The binder covers a surface of a bacterial HTH HARE-type domain-containing protein where two helices flank a loop. The loop exposes a proline and a phenylalanine, while the helices present leucines, a tryptophan and several charged side chains. The binder is a 64-residue minibinder with two helices joined by a long loop. All structures here are computed rather than measured, so read every effect on binding as a prediction.

Target sequence: MEFLDAALTVLGEEGRPLHWTVVQDLALRRGYLDPFAQRDIRKHLLAALARGVRDERVLRHGKGVFALAGTPPTPEGPKGMA

Starting binder sequence: GVPEVPFSARQQASIDEMLRDIERYFRKNGIDMGDTEDDPVAYERASRAYNMLQDEFVAKYLAQ

A model of the two together, with the target as the first chain:
Amino acid sequence: MEFLDAALTVLGEEGRPLHWTVVQDLALRRGYLDPFAQRDIRKHLLAALARGVRDERVLRHGKGVFALAGTPPTPEGPKGMA
Amino acid sequence: GVPEVPFSARQQASIDEMLRDIERYFRKNGIDMGDTEDDPVAYERASRAYNMLQDEFVAKYLAQ
Repeated sequence: MEFLDAALTVLGEEGRPLHWTVVQDLALRRGYLDPFAQRDIRKHLLAALARGVRDERVLRHGKGVFALAGTPPTPEGPKGMA
Repeated sequence: GVPEVPFSARQQASIDEMLRDIERYFRKNGIDMGDTEDDPVAYERASRAYNMLQDEFVAKYLAQ
């Protein structure tokens, strides 16, 4: 499975914002990434998440935190609540 | 289908062990996970350690 596909799959399964290290950990444990064939997994996963954000498939919710597009953004504070 | 995941419970447990070993190594050696936005030195240090531990895991697994 390619890195963006693996990230999208994990984010969809969890259904909530995740830190990229959690996405990586789950993708490895669930077999979506292959540690026997793929190197620099940290670098490639972050690059894939960045592509996902550019393509509006992934939302960036904060420092290192990502979610599927369509997930409600976590409020940064009470701004716009009024 | 392709038998792309003949991963037994043991193979999956081996990957879990790798991830626990990496976490333990990072904690023991004071290696921060590092986010790319704020700390490129920590990111690079963590990335080198991660790659080293992954290489060791692969070598160990293939040797069993």

Each design is made from, and compared with, the parent sequence, meaning the best binder up to that point. Mutated positions always belong to the binder.

## Design 1: position 57

Mutating F to M at position 57, in the second helix, gives a predicted gain. F57 has no consistent contact with the target, whereas M57 lies against target P35 and F36, perhaps because a flexible chain fits this loop more easily than a rigid ring. Binder F7 also picks up target P35 and binder Q11 reaches target F36, while binder M18 loses P35. M57 is carried forward.

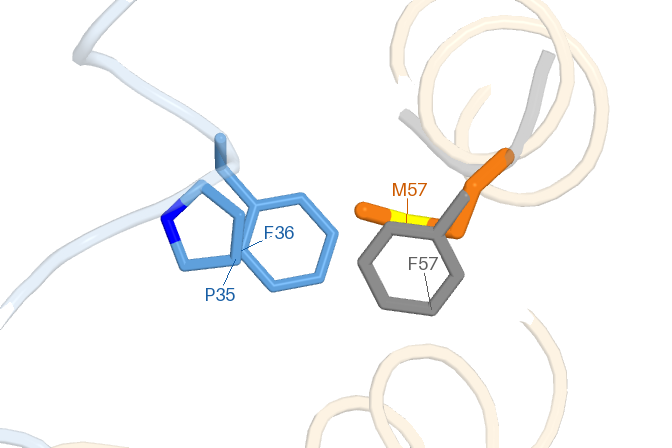
F to M at position 57, with the old side chain in gray, the new one in orange, and target P35 and F36 in blue. These views use one predicted model apiece and draw its polar contacts as dashes; a bond that most other predictions lack is treated as absent in the text.

## Design 2: position 61

Y to L at position 61 is predicted to be harmless but brings no advantage. Both side chains rest on target F36 from the end of the second helix, suggesting that this contact does not need an aromatic ring. The parent sequence keeps Y61.

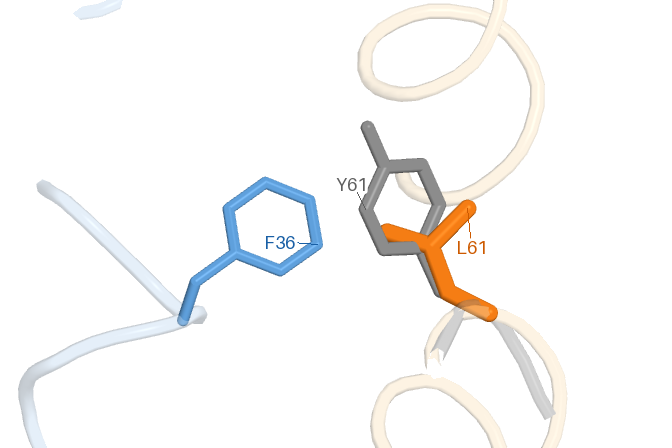
Y to L at position 61, beside target F36.

## Design 3: position 50

Y to F at position 50, in the second helix, is predicted to be helpful. The ring still sits against target Q24 and R42, but the hydrogen bond to Q24 goes with the hydroxyl. That bond may not repay the cost of taking a polar group out of water. F50 joins the parent sequence.

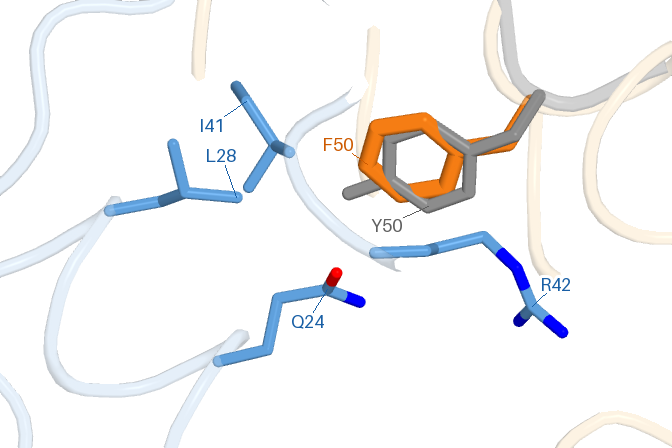
Y to F at position 50, among target Q24, L28, I41 and R42.

## Design 4: position 18

Changing M to F at position 18, in the first helix, leaves predicted binding about level. M18 contacts target P35 in the current parent model, while F18 only grazes it, so this contact seems to contribute little. M18 stays.

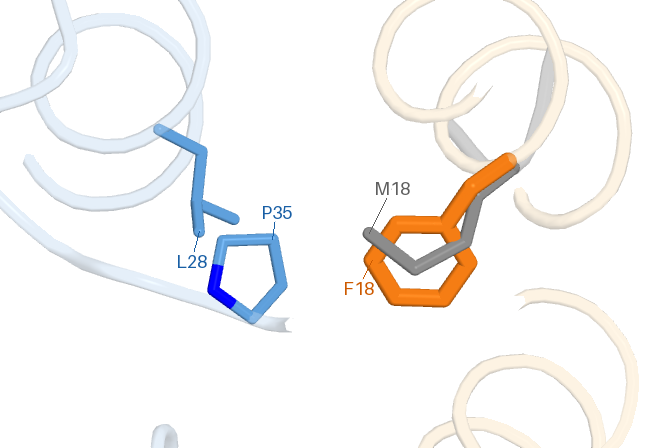
M to F at position 18, near target L28 and P35.

## Design 5: positions 19 and 37

Together, L to Q at position 19 and E to P at position 37 produce a large predicted loss. In the first helix, Q19 keeps leucine's contact with target L28 and hydrogen bonds to target D25, but gives up target R29. In the loop, P37 loses the salt bridge to target R60, while binder D38 settles against target K63. Lost nonpolar packing or a stiffened loop could be responsible, and neither mutation is kept.

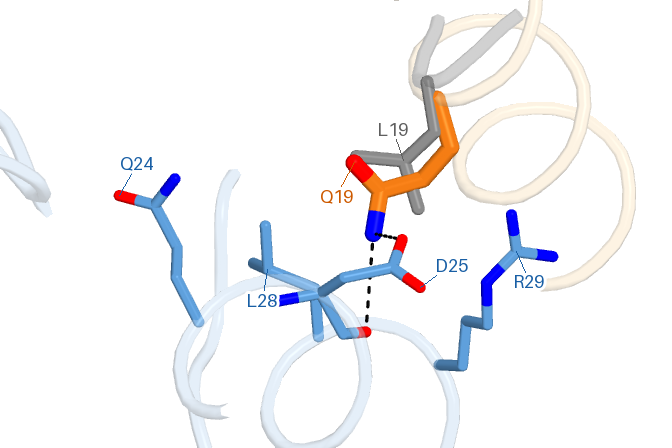
L to Q at position 19, with target Q24, D25, L28 and R29.

## Design 6: position 15

I to N at position 15 is predicted to be very harmful. From the first helix, I15 fits against target L28, P35 and F36. The N15 design cannot be placed reliably on the target, so its contacts are unknown, but a polar amide probably suits this hydrophobic patch poorly. I15 remains.

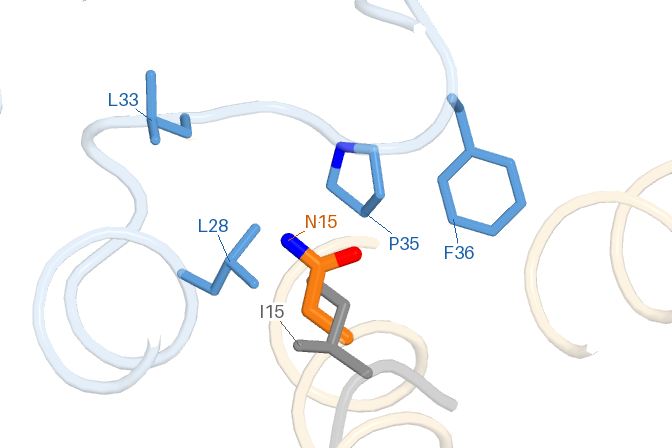
I to N at position 15, with target L28, L33, P35 and F36.

## Design 7: position 11

A predicted loss follows from Q to I at position 11, in the first helix. Either residue touches target F36, but with I11 present, binder F7 no longer does. The branched side chain may disturb how its neighbor approaches that ring. The parent sequence retains Q11.

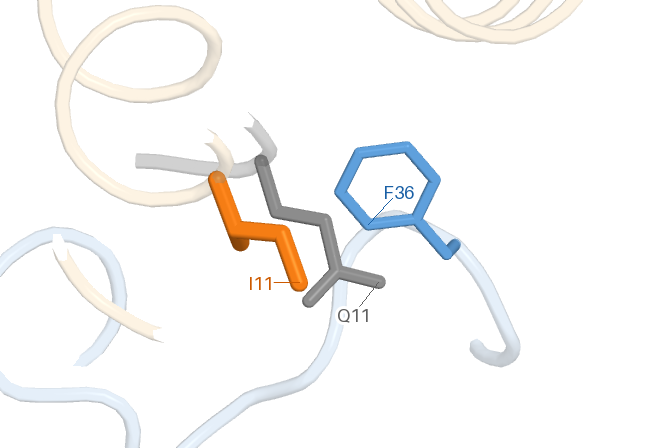
Q to I at position 11, next to target F36.

## Design 8: positions 32 and 47

D to K at position 32 with S to D at position 47 is predicted to be neutral. Loop position 32 makes no lasting target contact either way. In the second helix, D47 replaces serine's hydrogen bond to target R42 with a salt bridge, but sits near the like charge of target D40, so the effects may cancel. The links from binder G34 to target W20 and binder E37 to target R60 also disappear. The parent sequence stands.

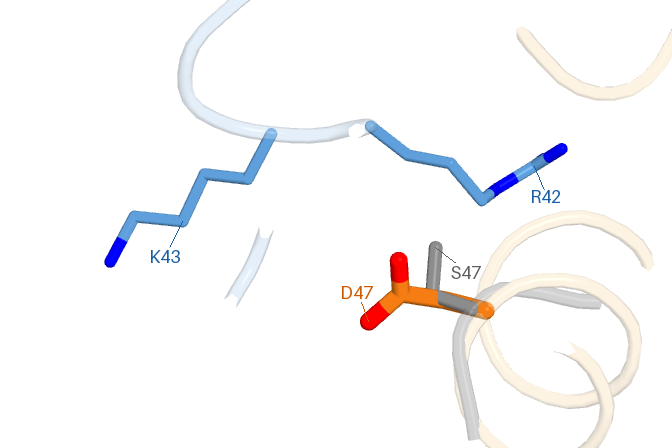
S to D at position 47, near target R42 and K43.

## Design 9: positions 7 and 37

Combining F to W at position 7 with E to D at position 37 is predicted to be harmful. F7, ahead of the first helix, covers target G31, D34, P35 and F36, while W7 keeps only G31 and D34. D37 trades the salt bridge with target R60 for contacts with target K63 and G64. Backbone hydrogen bonds from binder M33 and G34 to target R42 and W20 are lost too. Either mutation could be the cause, and both are dropped.

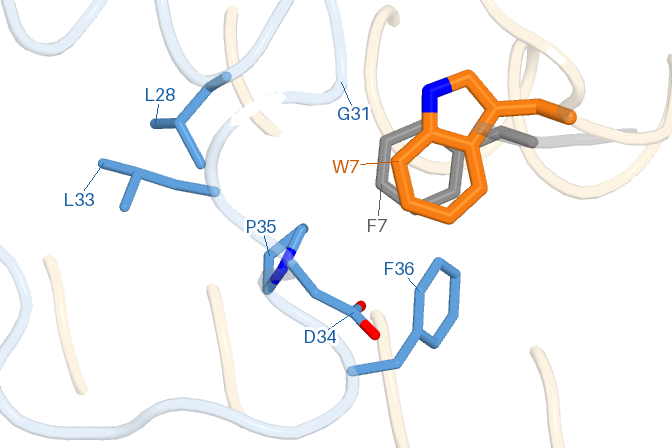
F to W at position 7, with target G31, D34, P35 and F36.

## Design 10: position 19

L to R at position 19 is predicted to be harmless. Arginine preserves the packing against target L28 and R29, probably through its long aliphatic stem. It adds a salt bridge to target D25, which repulsion from R29 may offset. With no net benefit, L19 stays.

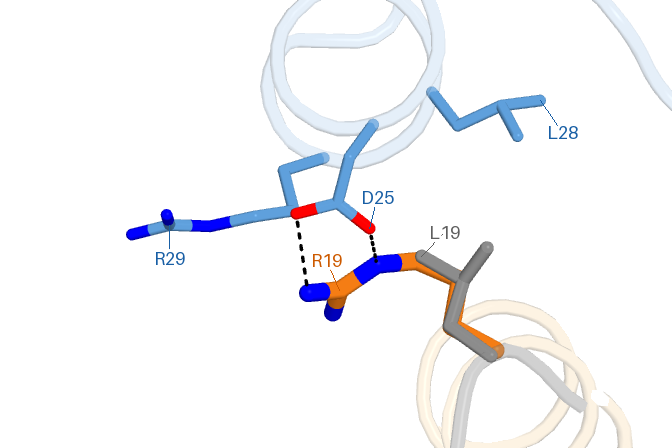
L to R at position 19, beside target D25, L28 and R29.

## Design 11: position 46

For A to Q at position 46, in the second helix, the result is a predicted loss. A46 only brushes target R42, whereas Q46 lies against it and forms a hydrogen bond. However, binder M33 and G34 lose their backbone bonds to target R42 and W20, and binder D38 loses its salt bridge to target K63. The longer side chain may crowd the binder loop away, and A46 is retained.

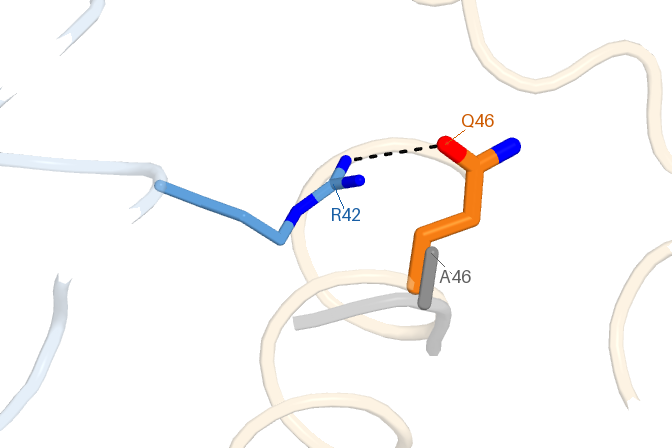
A to Q at position 46, next to target R42.

## Design 12: positions 36 and 50

T to Y at position 36 plus F to E at position 50 gives a large predicted loss. In the loop, Y36 rests on target W20 and L46, which T36 hardly reaches. E50 forms a salt bridge with target R42 but lacks the ring's contact with target Q24. Binder Y43 and N51 gain bonds to the target backbone, while binder G34 loses its bond to target W20. Putting a charge where the ring sat may be costly, though Y36 could contribute. Neither is kept.

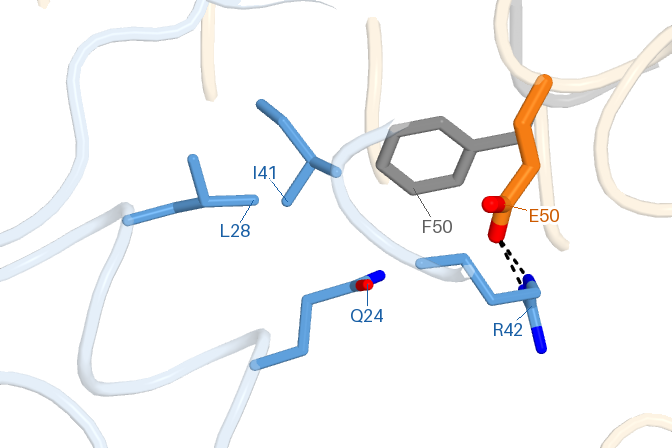
F to E at position 50, among target Q24, L28, I41 and R42.

## Design 13: positions 18 and 47

Pairing M to F at position 18 with S to D at position 47 makes little predicted difference. F18 skims target L28 and P35, and D47 again bridges to target R42 while lying near target D40. Binder G34 loses its bond to target W20, and binder Q54 its packing against P35. The outcome matches the earlier designs containing these mutations, and the parent sequence is unchanged.

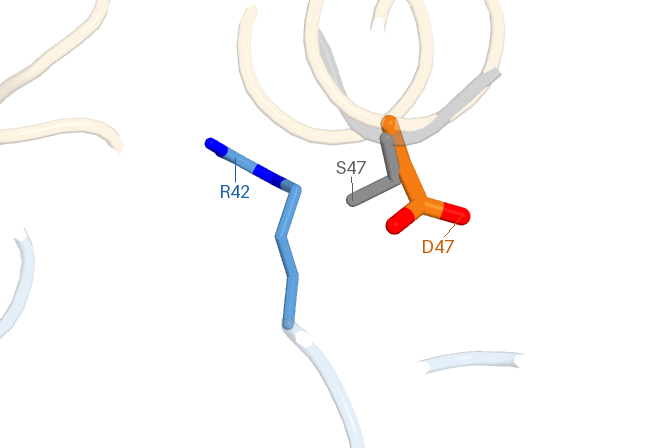
S to D at position 47, beside target R42.

## Design 14: position 54

Q to Y at position 54 is predicted to be strongly harmful. From the second helix, Q54 hydrogen bonds to the backbone of target P35 and Q38 and leans on P35. No dependable binding geometry emerges for Y54. A bulky ring probably cannot reproduce the amide's bonds in that space, and Q54 remains.

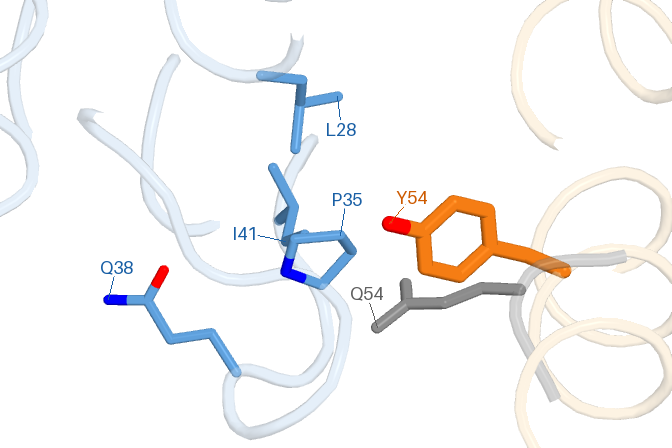
Q to Y at position 54, laid onto the parent's pose, with target L28, P35, Q38 and I41.

## Design 15: positions 6 and 57

With P to Q at position 6 and M to Y at position 57, the predicted loss is large. Near the N terminus, Q6 makes a glancing contact with target G31, where P6 has no steady partner. Y57 loses methionine's hold on target P35 and F36. This echoes F57 and suggests that rings fit poorly here, although the effect of removing the proline is not separated. Both mutations are dropped.

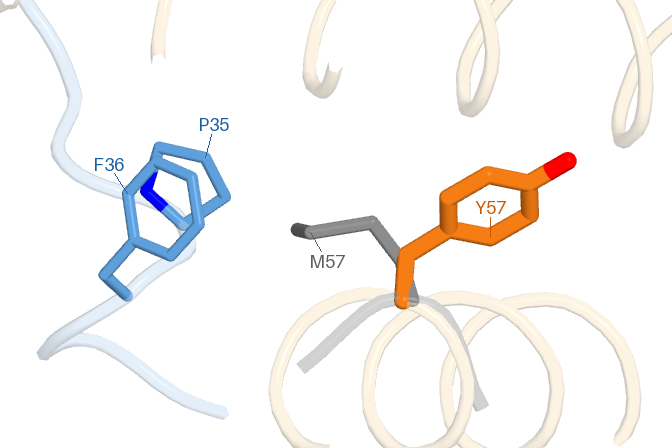
M to Y at position 57, near target P35 and F36.

## Design 16: positions 7 and 37

F to L at position 7 and E to L at position 37 are jointly predicted to be harmless. Of the contacts made by F7, L7 keeps only target G31. L37 exchanges the salt bridge to target R60 for packing against target W20 and L46, and binder D38 loses its bridge to target K63. New nonpolar contact at one site may balance what is lost at the other. The parent sequence stays as it is.

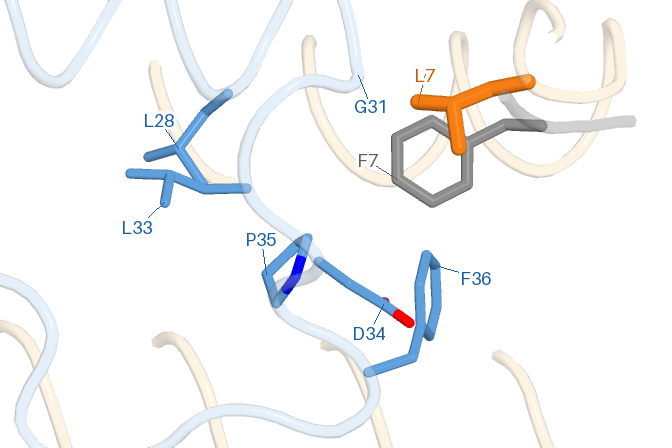
F to L at position 7, with target G31, D34, P35 and F36.

## Design 17: positions 18 and 50

M to R at position 18 alongside F to Y at position 50 leads to a large predicted loss. In the parent, M18 meets target P35 and F50 meets target Q24 and R42, but the new model is too uncertain to assign contacts. Y50 reverses an earlier gain, yet previous designs dock with it, so a charge near the hydrophobic patch plausibly adds to the damage. Neither mutation is carried forward.

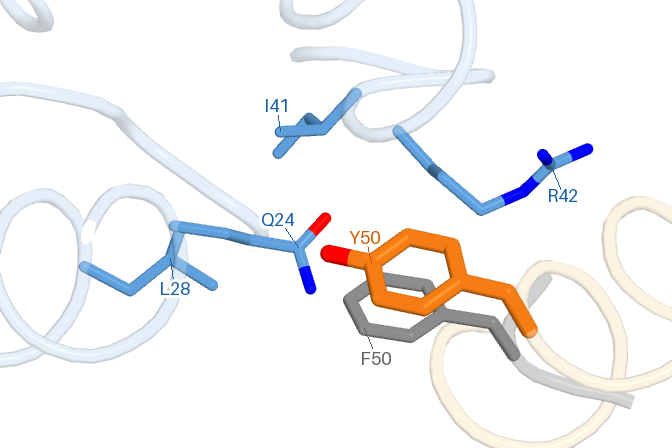
F to Y at position 50, with target Q24, L28, I41 and R42.

## Design 18: positions 43 and 55

Y to F at position 43 with D to L at position 55, both in the second helix, is predicted to be helpful. F43 keeps tyrosine's contact with target L46 and adds target W20 and R42. L55 gives up the salt bridge to target R39 and finds no stable partner. A less polar ring may settle better at position 43, while leucine generally favors a helix more than aspartate does. The credit cannot be divided, and both enter the parent sequence.

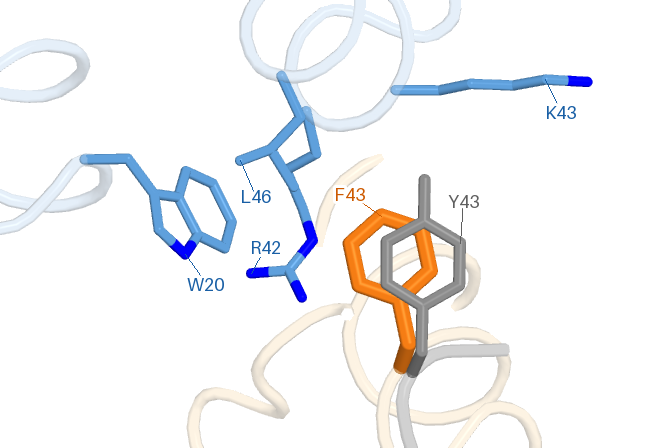
Y to F at position 43, among target W20, R42, K43 and L46.

## Design 19: position 35

Mutating D to A at position 35, in the loop, yields a predicted gain. D35 touches and hydrogen bonds to target H19, whereas A35 bonds through its backbone to target R42. Binder T36 gains contact with target W20 and binder D16 bridges to target R29, although binder F43 lets go of target W20 and R42. The smaller side chain may let the loop reseat itself. A35 is kept.

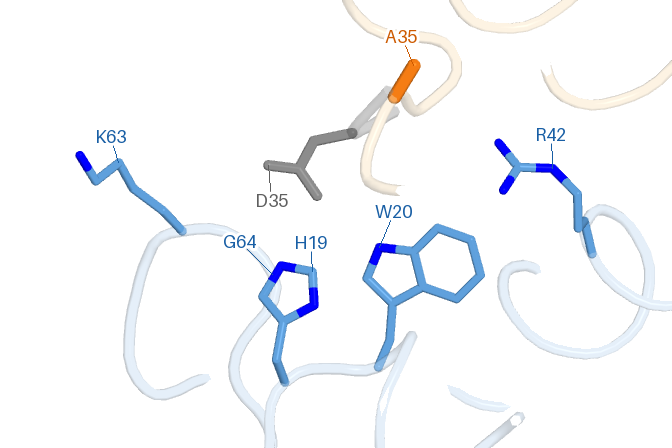
D to A at position 35, with target H19, W20, R42, K63 and G64.

## The resulting binder

Design 19 is the best overall, a large predicted gain over the start. It carries A35, F43, F50, L55 and M57.

Final binder sequence: GVPEVPFSARQQASIDEMLRDIERYFRKNGIDMGATEDDPVAFERASRAFNMLQLEMVAKYLAQ

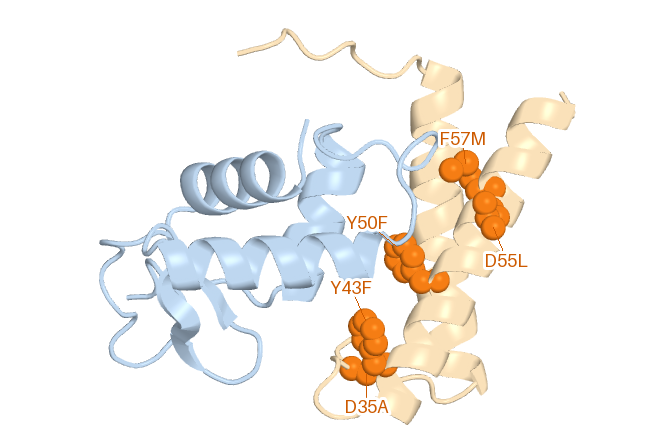
The final complex, with the target in pale blue, the binder in pale orange, and side chains that differ from the start as orange spheres.

## What this target wants

The predictions favor close nonpolar cover of target P35 and F36, with isoleucine at binder position 15 and flexible methionine at 57, alongside glutamine at 54 to bond to the target backbone. Binder F7, Q11, M18, V58 and Y61 surround this patch. There is some freedom at this rim, with phenylalanine tolerated at 18 and leucine at 61, but glutamine is preferred to isoleucine at 11. At position 19, either leucine or arginine can lie along target L28 and R29.

Around target R42, the models favor phenylalanine at binder position 50, a small residue at 46, a hydrogen bond partner at 47, and alanine at 35 in a loop whose backbone reaches the arginine. Binder F43 covers target L46, though its benefit is seen only together with L55.

The predictions argue against asparagine at 15, tyrosine at 54, aromatic rings at 57, polar groups at 50 and a longer side chain such as glutamine at 46. Added hydrogen bonds and salt bridges do not reliably improve predicted binding on this surface, where a good fit that leaves neighboring contacts undisturbed appears to count for more.